An arginine near the C-terminus of the target, a histidine kinase sequence from Rhizobium, places a positive charge at one end of a helical binding site. From there the site runs past leucine, valine and isoleucine side chains to a patch of mixed charge. The binder is an 80-residue minibinder. All structures and outcomes here are computed predictions, and none has been checked by experiment.

Target sequence: MGMMKADIDIANISEERGKQLAALARLVTYAREVAEELGVDDARDKLDIALSTLVHELNVTMLSVRRL

Starting binder: SEKKEKGERLFEQFKAELKRRIEAGESSEKTREYIKTTLESIKEEVKGDDEAEQLFINFVAQQAQEYPSYAREFAKILLQ

Modelled complex:
């Protein structure tokens, strides 16, 4: 008996979460570009902080998927 | 493994050089190019070794936390 159903469900949830986090990171990157172009430096800086947080979340999700 | 050990040397070299460039006041444009080209090279060096790739991902995430103003460059490395 390989993976149990609970293990398969966890892997599927983790994979979907990784896709959503990657999509969100791309959206935040775009918003950061627009803020920079408009010269709204405070907004750009806060978006950079948010993006650094998303990079951390991507790392955690990638580690979870690789372990499975 | 050989790739793991080489990767770890390259991570430390990148970390030291990035810190030096930032402390020396290098322009953000030059720093972004350094991050992009160097991390792309390191990614290729560790490619094919699961442990080395995992350490690389961890390393990039650590650098993004330390230098949020370059988070875009670090994110692009992970998202490609």
């Amino acid at each position: 008996m390989g993976m149990m159903k609970a293990d398969i469900d966890i892997a599927n949830i983790s994979e979907e979460r990784g896709k959503q986090l990657a999509a969100l990171a791309r959206l935040v990157t775009y918003a950061r570009e627009v803020a920079e172009e408009l010269g709204v430096d405070d907004a750009r800086d806060k978006l950079d902080i948010a993006l650094s947080t998303l990079v951390h979340e991507l790392n955690v999700t990638m580690l979870s998927v690789r372990r499975l | 493994s050989e790739k793991k050990e080489k990767g770890e040397r390259l991570f430390e070299q990148f970390k030291a050089e990035l810190k030096r460039r930032i402390e020396a006041g290098e322009s953000s444009e030059k720093t972004r190019e350094y991050i992009k080209t160097t991390l792309e090279s390191i990614k290729e060096e560790v490619k094919g070794d699961d442990e080395a790739e995992q350490l690389f991902i961890n390393f990039v995430a650590q650098q993004a936390q330390e230098y949020p103003s370059y988070a875009r460059e670090f994110a692009k490395i992970l998202l490609q």

The arginine is target Arg66, initially salt-bridged to binder Asp50 and Glu53. Binder helix 3 continues across target Leu63, Asn59, Val55 and Ser52, a loop turns over target Ile49, and helix 4 reaches from target Leu51 to Ala22 and Arg26. Every mutation is in the binder, and each variant is built from and compared with the incumbent, the best design so far.

## Variant 1: the loop

Pro68 to Leu, together with Ser69 to Tyr, weakens predicted binding, so the starting design stays. Its proline rests on target Ile49, while its serine only grazes target Arg32 and Asp48. The variant cannot be placed reliably on the target. Losing proline's rigidity or adding a bulky ring might disturb the loop, but the two effects cannot be separated.

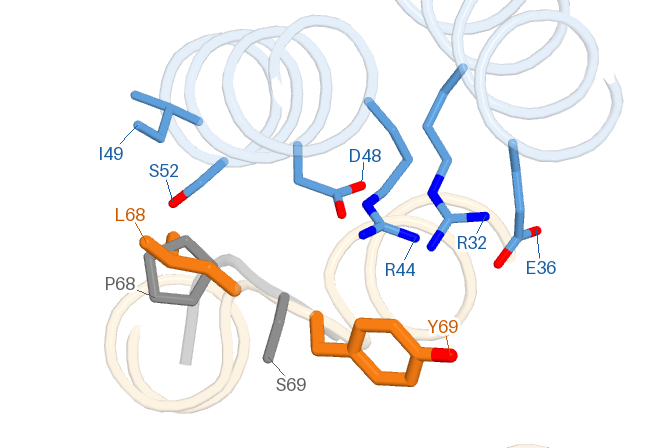
Pro68 to Leu and Ser69 to Tyr near target Arg32, Asp48 and Ile49, with old side chains gray, new ones orange and target residues blue. Throughout, dashed lines are the polar contacts of just the one model drawn; a bond that most other predictions lack is treated as absent in the text.

## Variant 2: helix 2

Ser41 to Gly leaves the score about level and is not kept. Neither residue makes a lasting contact with the target, which probably explains the indifference.

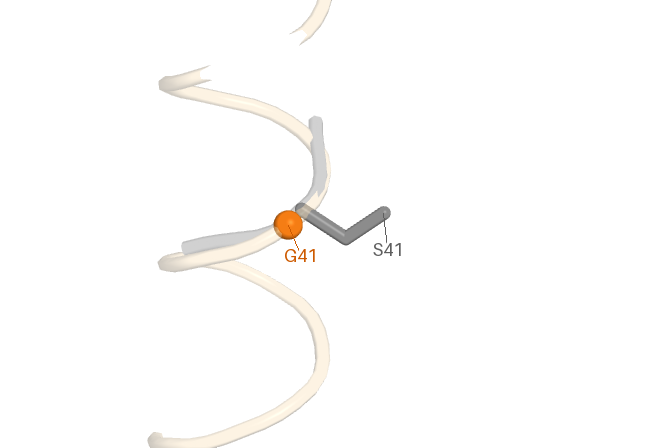
Ser41 to Gly, with no target residue near enough to draw.

## Variant 3: a ring at position 64

Ala64 to Tyr is far inferior by the score and is discarded. The alanine in helix 3 sits against target Val55, whereas the tyrosine variant has no dependable bound arrangement. The likely reason is that the helices approach closely here, leaving room for a methyl group but not a ring.

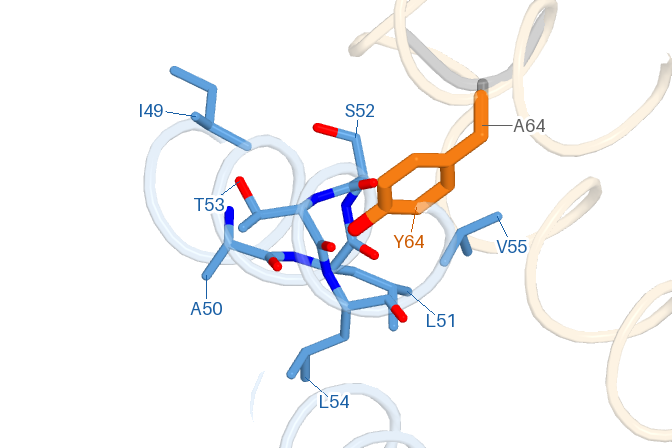
Ala64 to Tyr, overlaid on the incumbent's pose beside target Leu51, Ser52 and Val55.

## Variant 4: methionine at position 79

With Leu79 to Met, predicted binding is weaker, and leucine stays. Near the end of helix 4, it lies against target Ala22 and Arg26, and its backbone accepts a hydrogen bond from that arginine. Methionine keeps both packing partners and adds target Ala25, but loses the hydrogen bond. The added reach apparently does not make up for that loss.

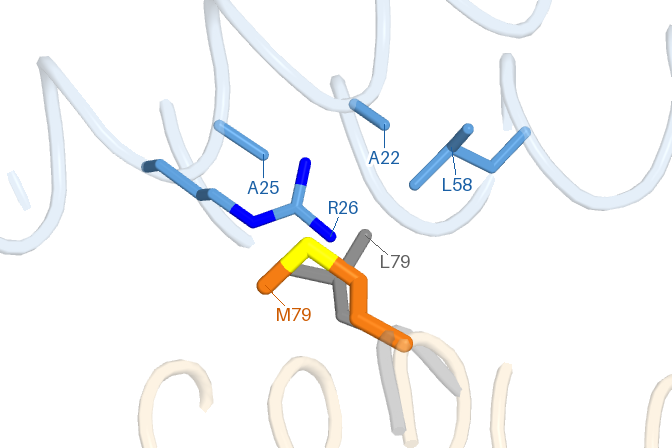
Leu79 to Met beside target Ala22, Ala25 and Arg26.

## Variant 5: positions 51 and 64

Combining Glu51 to Met with Ala64 to Glu makes predicted binding much weaker, and neither is retained. No convincing complex emerges. Binder Glu51 has no stable target partner, so suspicion falls on position 64, where a larger, charged side chain would face nonpolar target Val55. That inference agrees with the tyrosine result.

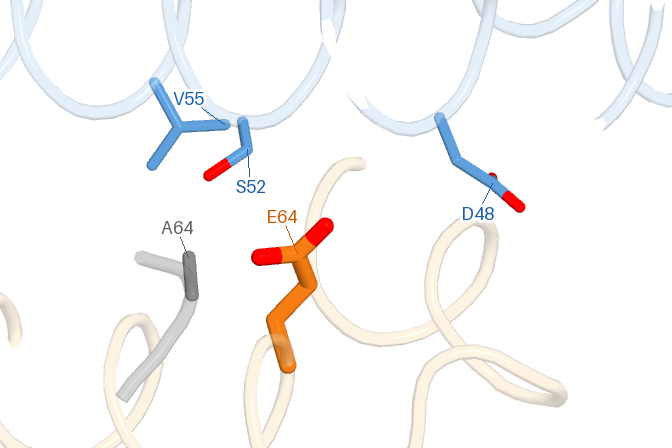
Ala64 to Glu near target Asp48, Ser52 and Val55.

## Variant 6: positions 50 and 75

Asp50 to Glu plus Ala75 to Leu is inferior by the score, and the incumbent stands. The salt bridge from position 50 to target Arg66 fades to a glancing contact. In helix 4, leucine meets target Ala25 and Val55 in place of alanine's partner, target Leu51. Binder Arg72 also loses its salt bridge to target Glu36, and binder Leu79 its backbone hydrogen bond. The larger side chain may displace helix 4, though either mutation could contribute.

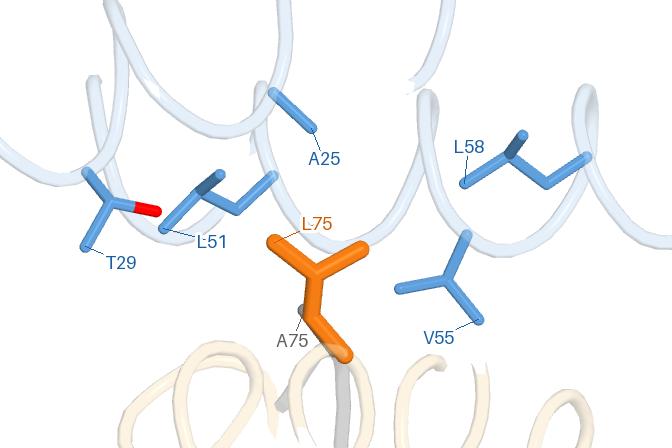
Ala75 to Leu among target Ala25, Leu51 and Val55.

## Variant 7: positions 68 and 72

Pro68 to Ile with Arg72 to Ser gives much stronger predicted binding, and this variant becomes the incumbent. Isoleucine keeps the loop's contact with target Ile49 and adds target Asp48. The old arginine forms salt bridges with target Glu33 and Glu36, but also lies close to the like charge of target Arg32. Serine gives up those bridges and only brushes target Thr29, Arg32 and Leu51.

Meanwhile, binder Lys76 gains a salt bridge to target Glu33, and binder Leu79 reaches target Ala25. Better loop packing and relief of crowding or repulsion are both plausible causes, and neither mutation can be credited alone.

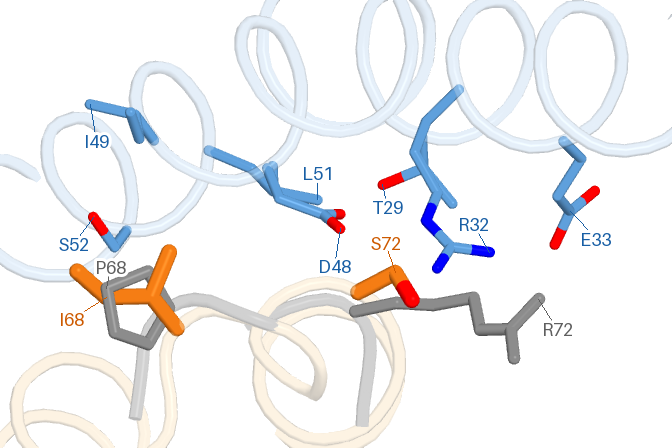
Pro68 to Ile and Arg72 to Ser with target Thr29, Arg32, Glu33, Asp48 and Ile49.

## Variant 8: positions 50 and 58

Asp50 to Glu and Asn58 to Ser together make little difference to the score and are not adopted. Glutamate again loses the salt bridge to target Arg66, while serine preserves asparagine's hydrogen bond to target Asn59. This bridge seems dispensable, hinting that Ala75 to Leu is the costlier mutation in variant 6.

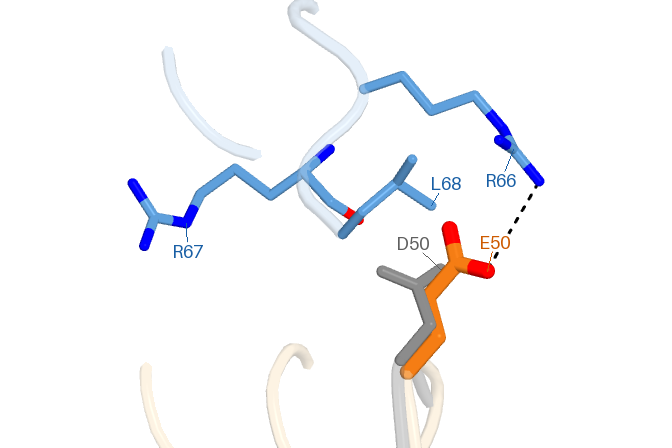
Asp50 to Glu near target Arg66 and Arg67.

## Variant 9: valine at position 79

After Leu79 to Val, predicted binding is essentially unchanged, so leucine remains. Valine holds on to target Ala22 and Arg26, including the backbone hydrogen bond. It no longer reaches target Ala25, and binder Ala75 loses contact with target Leu51. A smaller branched hydrophobe appears sufficient.

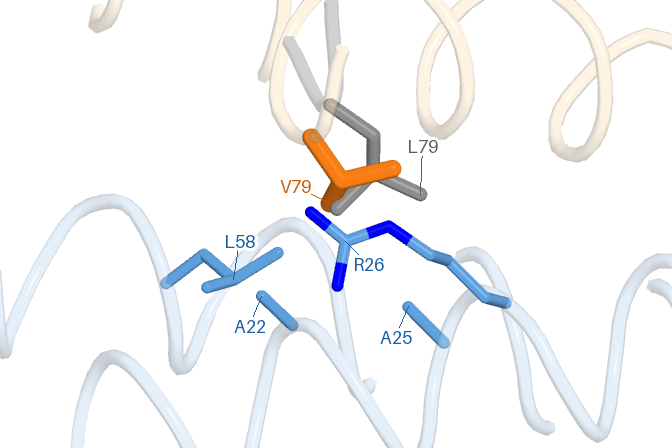
Leu79 to Val facing target Ala22, Ala25 and Arg26.

## Variant 10: positions 61 and 68

The pairing of Ala61 to Met and Ile68 to Leu is far inferior by the score and is dropped. In the incumbent, the alanine nestles against target Asn59 and the isoleucine against target Asp48 and Ile49. The variant's placement is uncertain. Methionine may be too long for its space, but leucine at position 68 also appears in the poorly placed variant 1, so both are suspect.

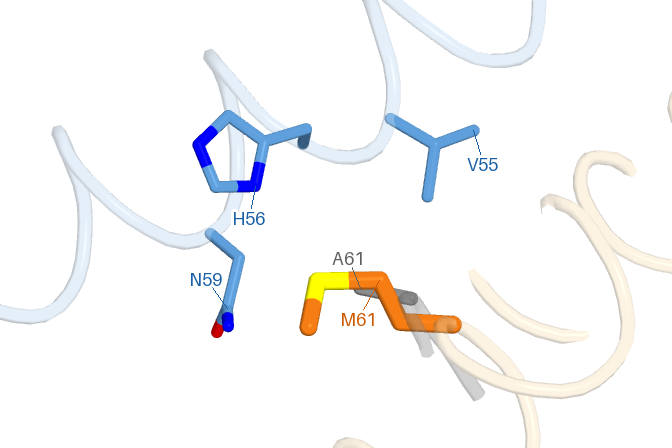
Ala61 to Met near target Val55, His56 and Asn59.

## Variant 11: positions 72 and 79

Ser72 to Trp with Leu79 to Asp greatly weakens predicted binding, leaving the incumbent in place. There is no trustworthy pose to inspect. Tryptophan might crowd the area around target Thr29 and Arg32, while aspartate removes the hydrophobic surface that covers target Ala22 and Ala25.

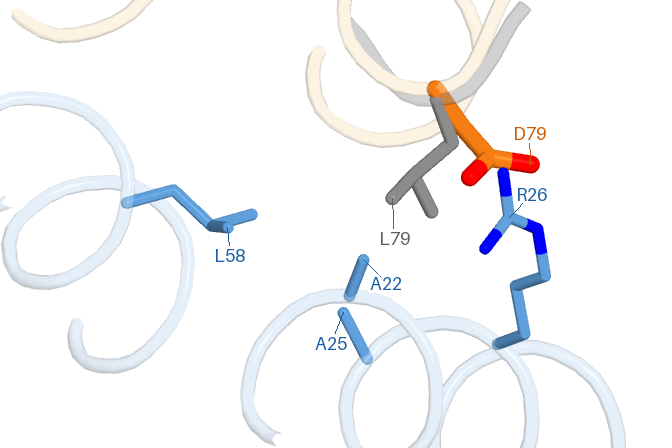
Leu79 to Asp, overlaid on the incumbent's pose near target Ala22, Ala25 and Arg26.

## Variant 12: charge at position 51

Glu51 to Arg scores about the same as the incumbent and is not carried forward. Neither side chain engages the target steadily, so even a charge reversal seems to matter little here.

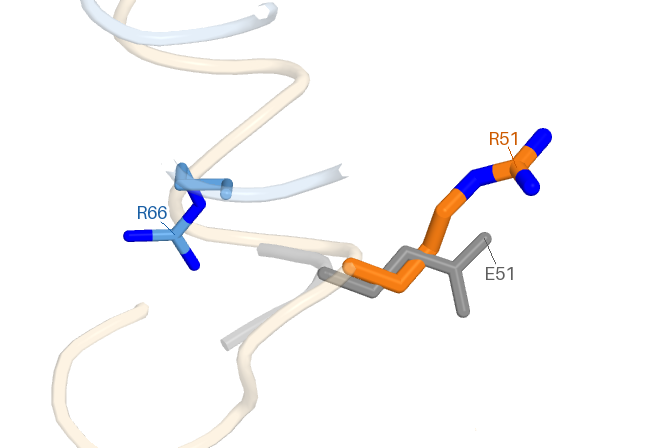
Glu51 to Arg, shown with target Arg66.

## Variant 13: methionine at position 78

Leu78 to Met has no appreciable effect on predicted binding, and leucine is retained. This helix 4 leucine only skims target Val55, whereas methionine settles against target Val55, Leu58 and Asn59. However, binder Ile57 loses contact with target Met62, so the gain and loss may cancel.

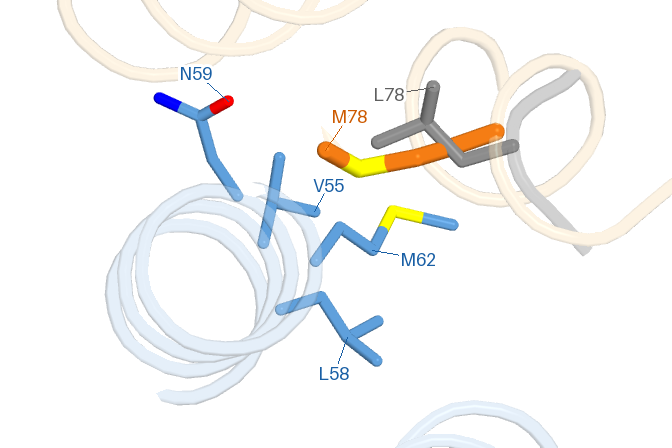
Leu78 to Met among target Val55, Leu58, Asn59 and Met62.

## Variant 14: positions 57 and 76

Ile57 to Ser plus Lys76 to Tyr roughly ties with the incumbent, which stays. Isoleucine's packing against target Asn59 and Met62 shrinks to a faint touch on the former. Tyrosine loses lysine's contact with target Thr29 and its salt bridge to target Glu33, and binder Asp50 loses its bridge to target Arg66. The contacts do not explain why these losses cost so little.

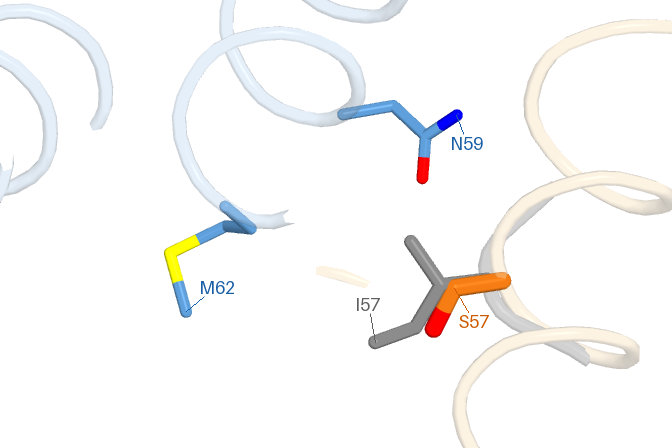
Ile57 to Ser beside target Asn59 and Met62.

## Variant 15: positions 50 and 54

With Asp50 to Asn and Gln54 to Leu, predicted binding holds steady, and neither is kept. Asparagine replaces the salt bridge to target Arg66 with a hydrogen bond. Leucine preserves glutamine's packing against target Leu63 and Arg66 but lacks its hydrogen bond to the arginine. This end of the interface seems to tolerate several chemistries.

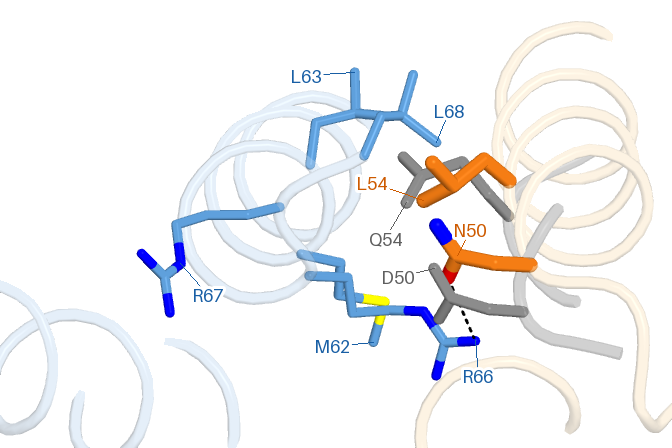
Asp50 to Asn and Gln54 to Leu near target Leu63 and Arg66.

## Variant 16: positions 68 and 79

Ile68 to Thr combined with Leu79 to Asn is inferior by the score and is set aside. Threonine loses target Ile49 and makes only light contact with target Asp48 and Ser52. Asparagine touches target Ala22, bonds to its backbone and keeps the backbone hydrogen bond to target Arg26, but gives up packing against target Ala25 and Arg26. Binder Ser72 gains target Thr29, while binder Ala75 loses target Leu51. Reduced hydrophobic packing at either mutated position could account for the decline.

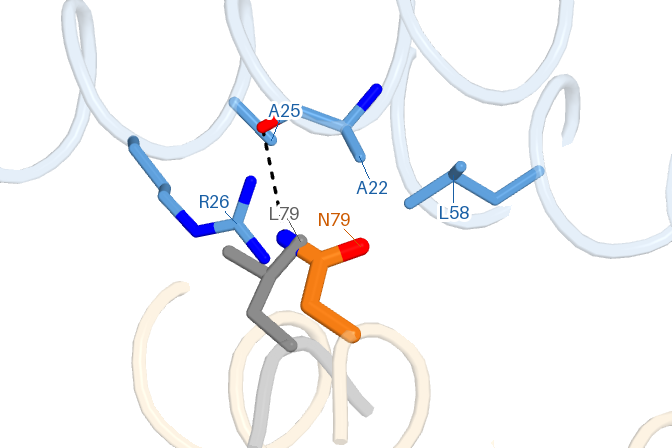
Leu79 to Asn beside target Ala22, Ala25 and Arg26.

## Variant 17: positions 51 and 79

Glu51 to Gln and Leu79 to Glu yield weaker predicted binding, so the incumbent continues. Position 51 still has no steady partner. The new glutamate touches target Ala22 and Arg26 but forms no salt bridge, and it loses both target Ala25 and the backbone hydrogen bond. Binder Ala75 also loses target Leu51, although binder Glu53 gains packing against target Arg66. Position 79 is the likelier cause: an acid near an arginine does not necessarily pair with it.

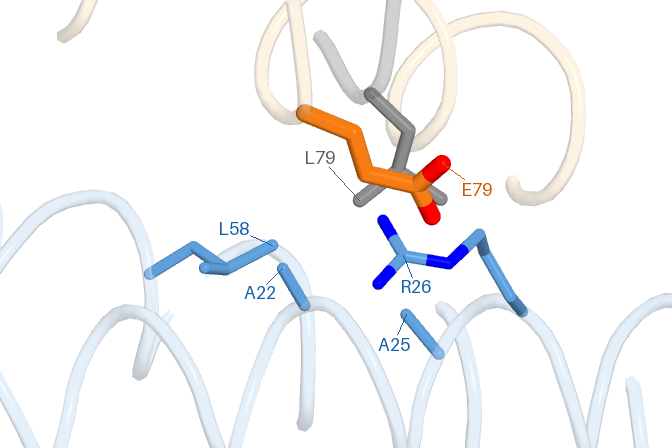
Leu79 to Glu near target Ala22, Ala25 and Arg26.

## Variant 18: a ring at position 71

Ala71 to Tyr proves far inferior by the score and is rejected. The alanine, early in helix 4, tucks against target Leu51 and Ser52, and with tyrosine no well-defined complex is predicted. As at position 64, a ring probably cannot fit between the helices.

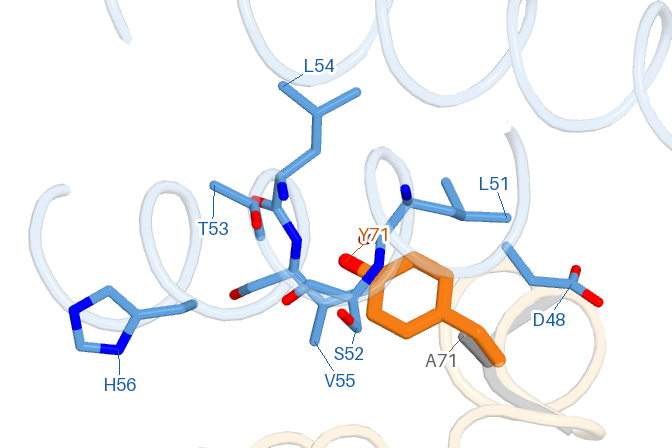
Ala71 to Tyr, overlaid on the incumbent's pose beside target Leu51, Ser52 and Val55.

## Variant 19: charge at position 54

Gln54 to Asp is superior by the score and gives a new incumbent. Aspartate stays against target Leu63 and replaces glutamine's hydrogen bond to target Arg66 with a salt bridge, while binder Asp50 loses its own bridge to that arginine. Binder Ile57 gains target Leu63 and Arg66, and binder Ile68 gains target Ser52. Position 54 may be the better place from which to offer a negative charge, allowing closer packing along the interface.

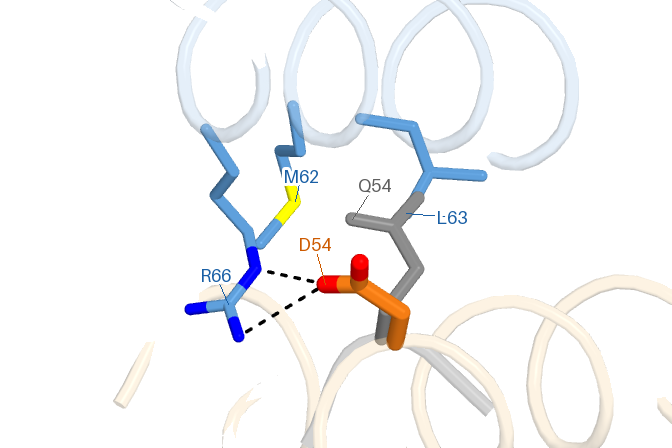
Gln54 to Asp beside target Met62, Leu63 and Arg66.

## The resulting design

Variant 19 is the best design overall, carrying Gln54 to Asp, Pro68 to Ile and Arg72 to Ser. Its predicted binding is much stronger than that of the starting binder, and its interface is modelled with confidence.

Final binder: SEKKEKGERLFEQFKAELKRRIEAGESSEKTREYIKTTLESIKEEVKGDDEAEDLFINFVAQQAQEYISYASEFAKILLQ

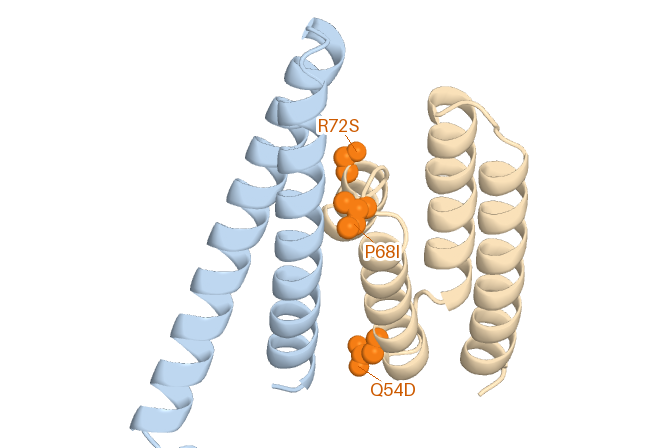
The whole final complex, with the target pale blue, the binder pale orange and the side chains that differ from the start as orange spheres.

## What the target wants

At target Arg66, the predictions favor aspartate at binder position 54, which forms a salt bridge alongside binder Glu53. An acid at position 50 appears optional. Binder Ile57, Asn58 and Gln65 extend the interface across target Asn59 and Ser52, although serine is tolerated at 57 and 58 in paired mutations, and 65 is untested.

In the middle, facing target Leu51, Ser52 and Val55, the predictions favor small side chains. Alanine is clearly preferred to tyrosine at binder positions 64 and 71. Paired mutations also caution against an acid at 64 and extra bulk at 61 or 75.

Toward the other end, the favored combination is binder Ile68 over target Asp48 and Ile49, with the small binder Ser72 beside target Arg32. Binder position 79 does best with a branched hydrophobe, leucine or valine, against target Ala22 and Arg26, and with its backbone hydrogen bond intact. The predictions argue against methionine there and, less directly, against polar or acidic side chains.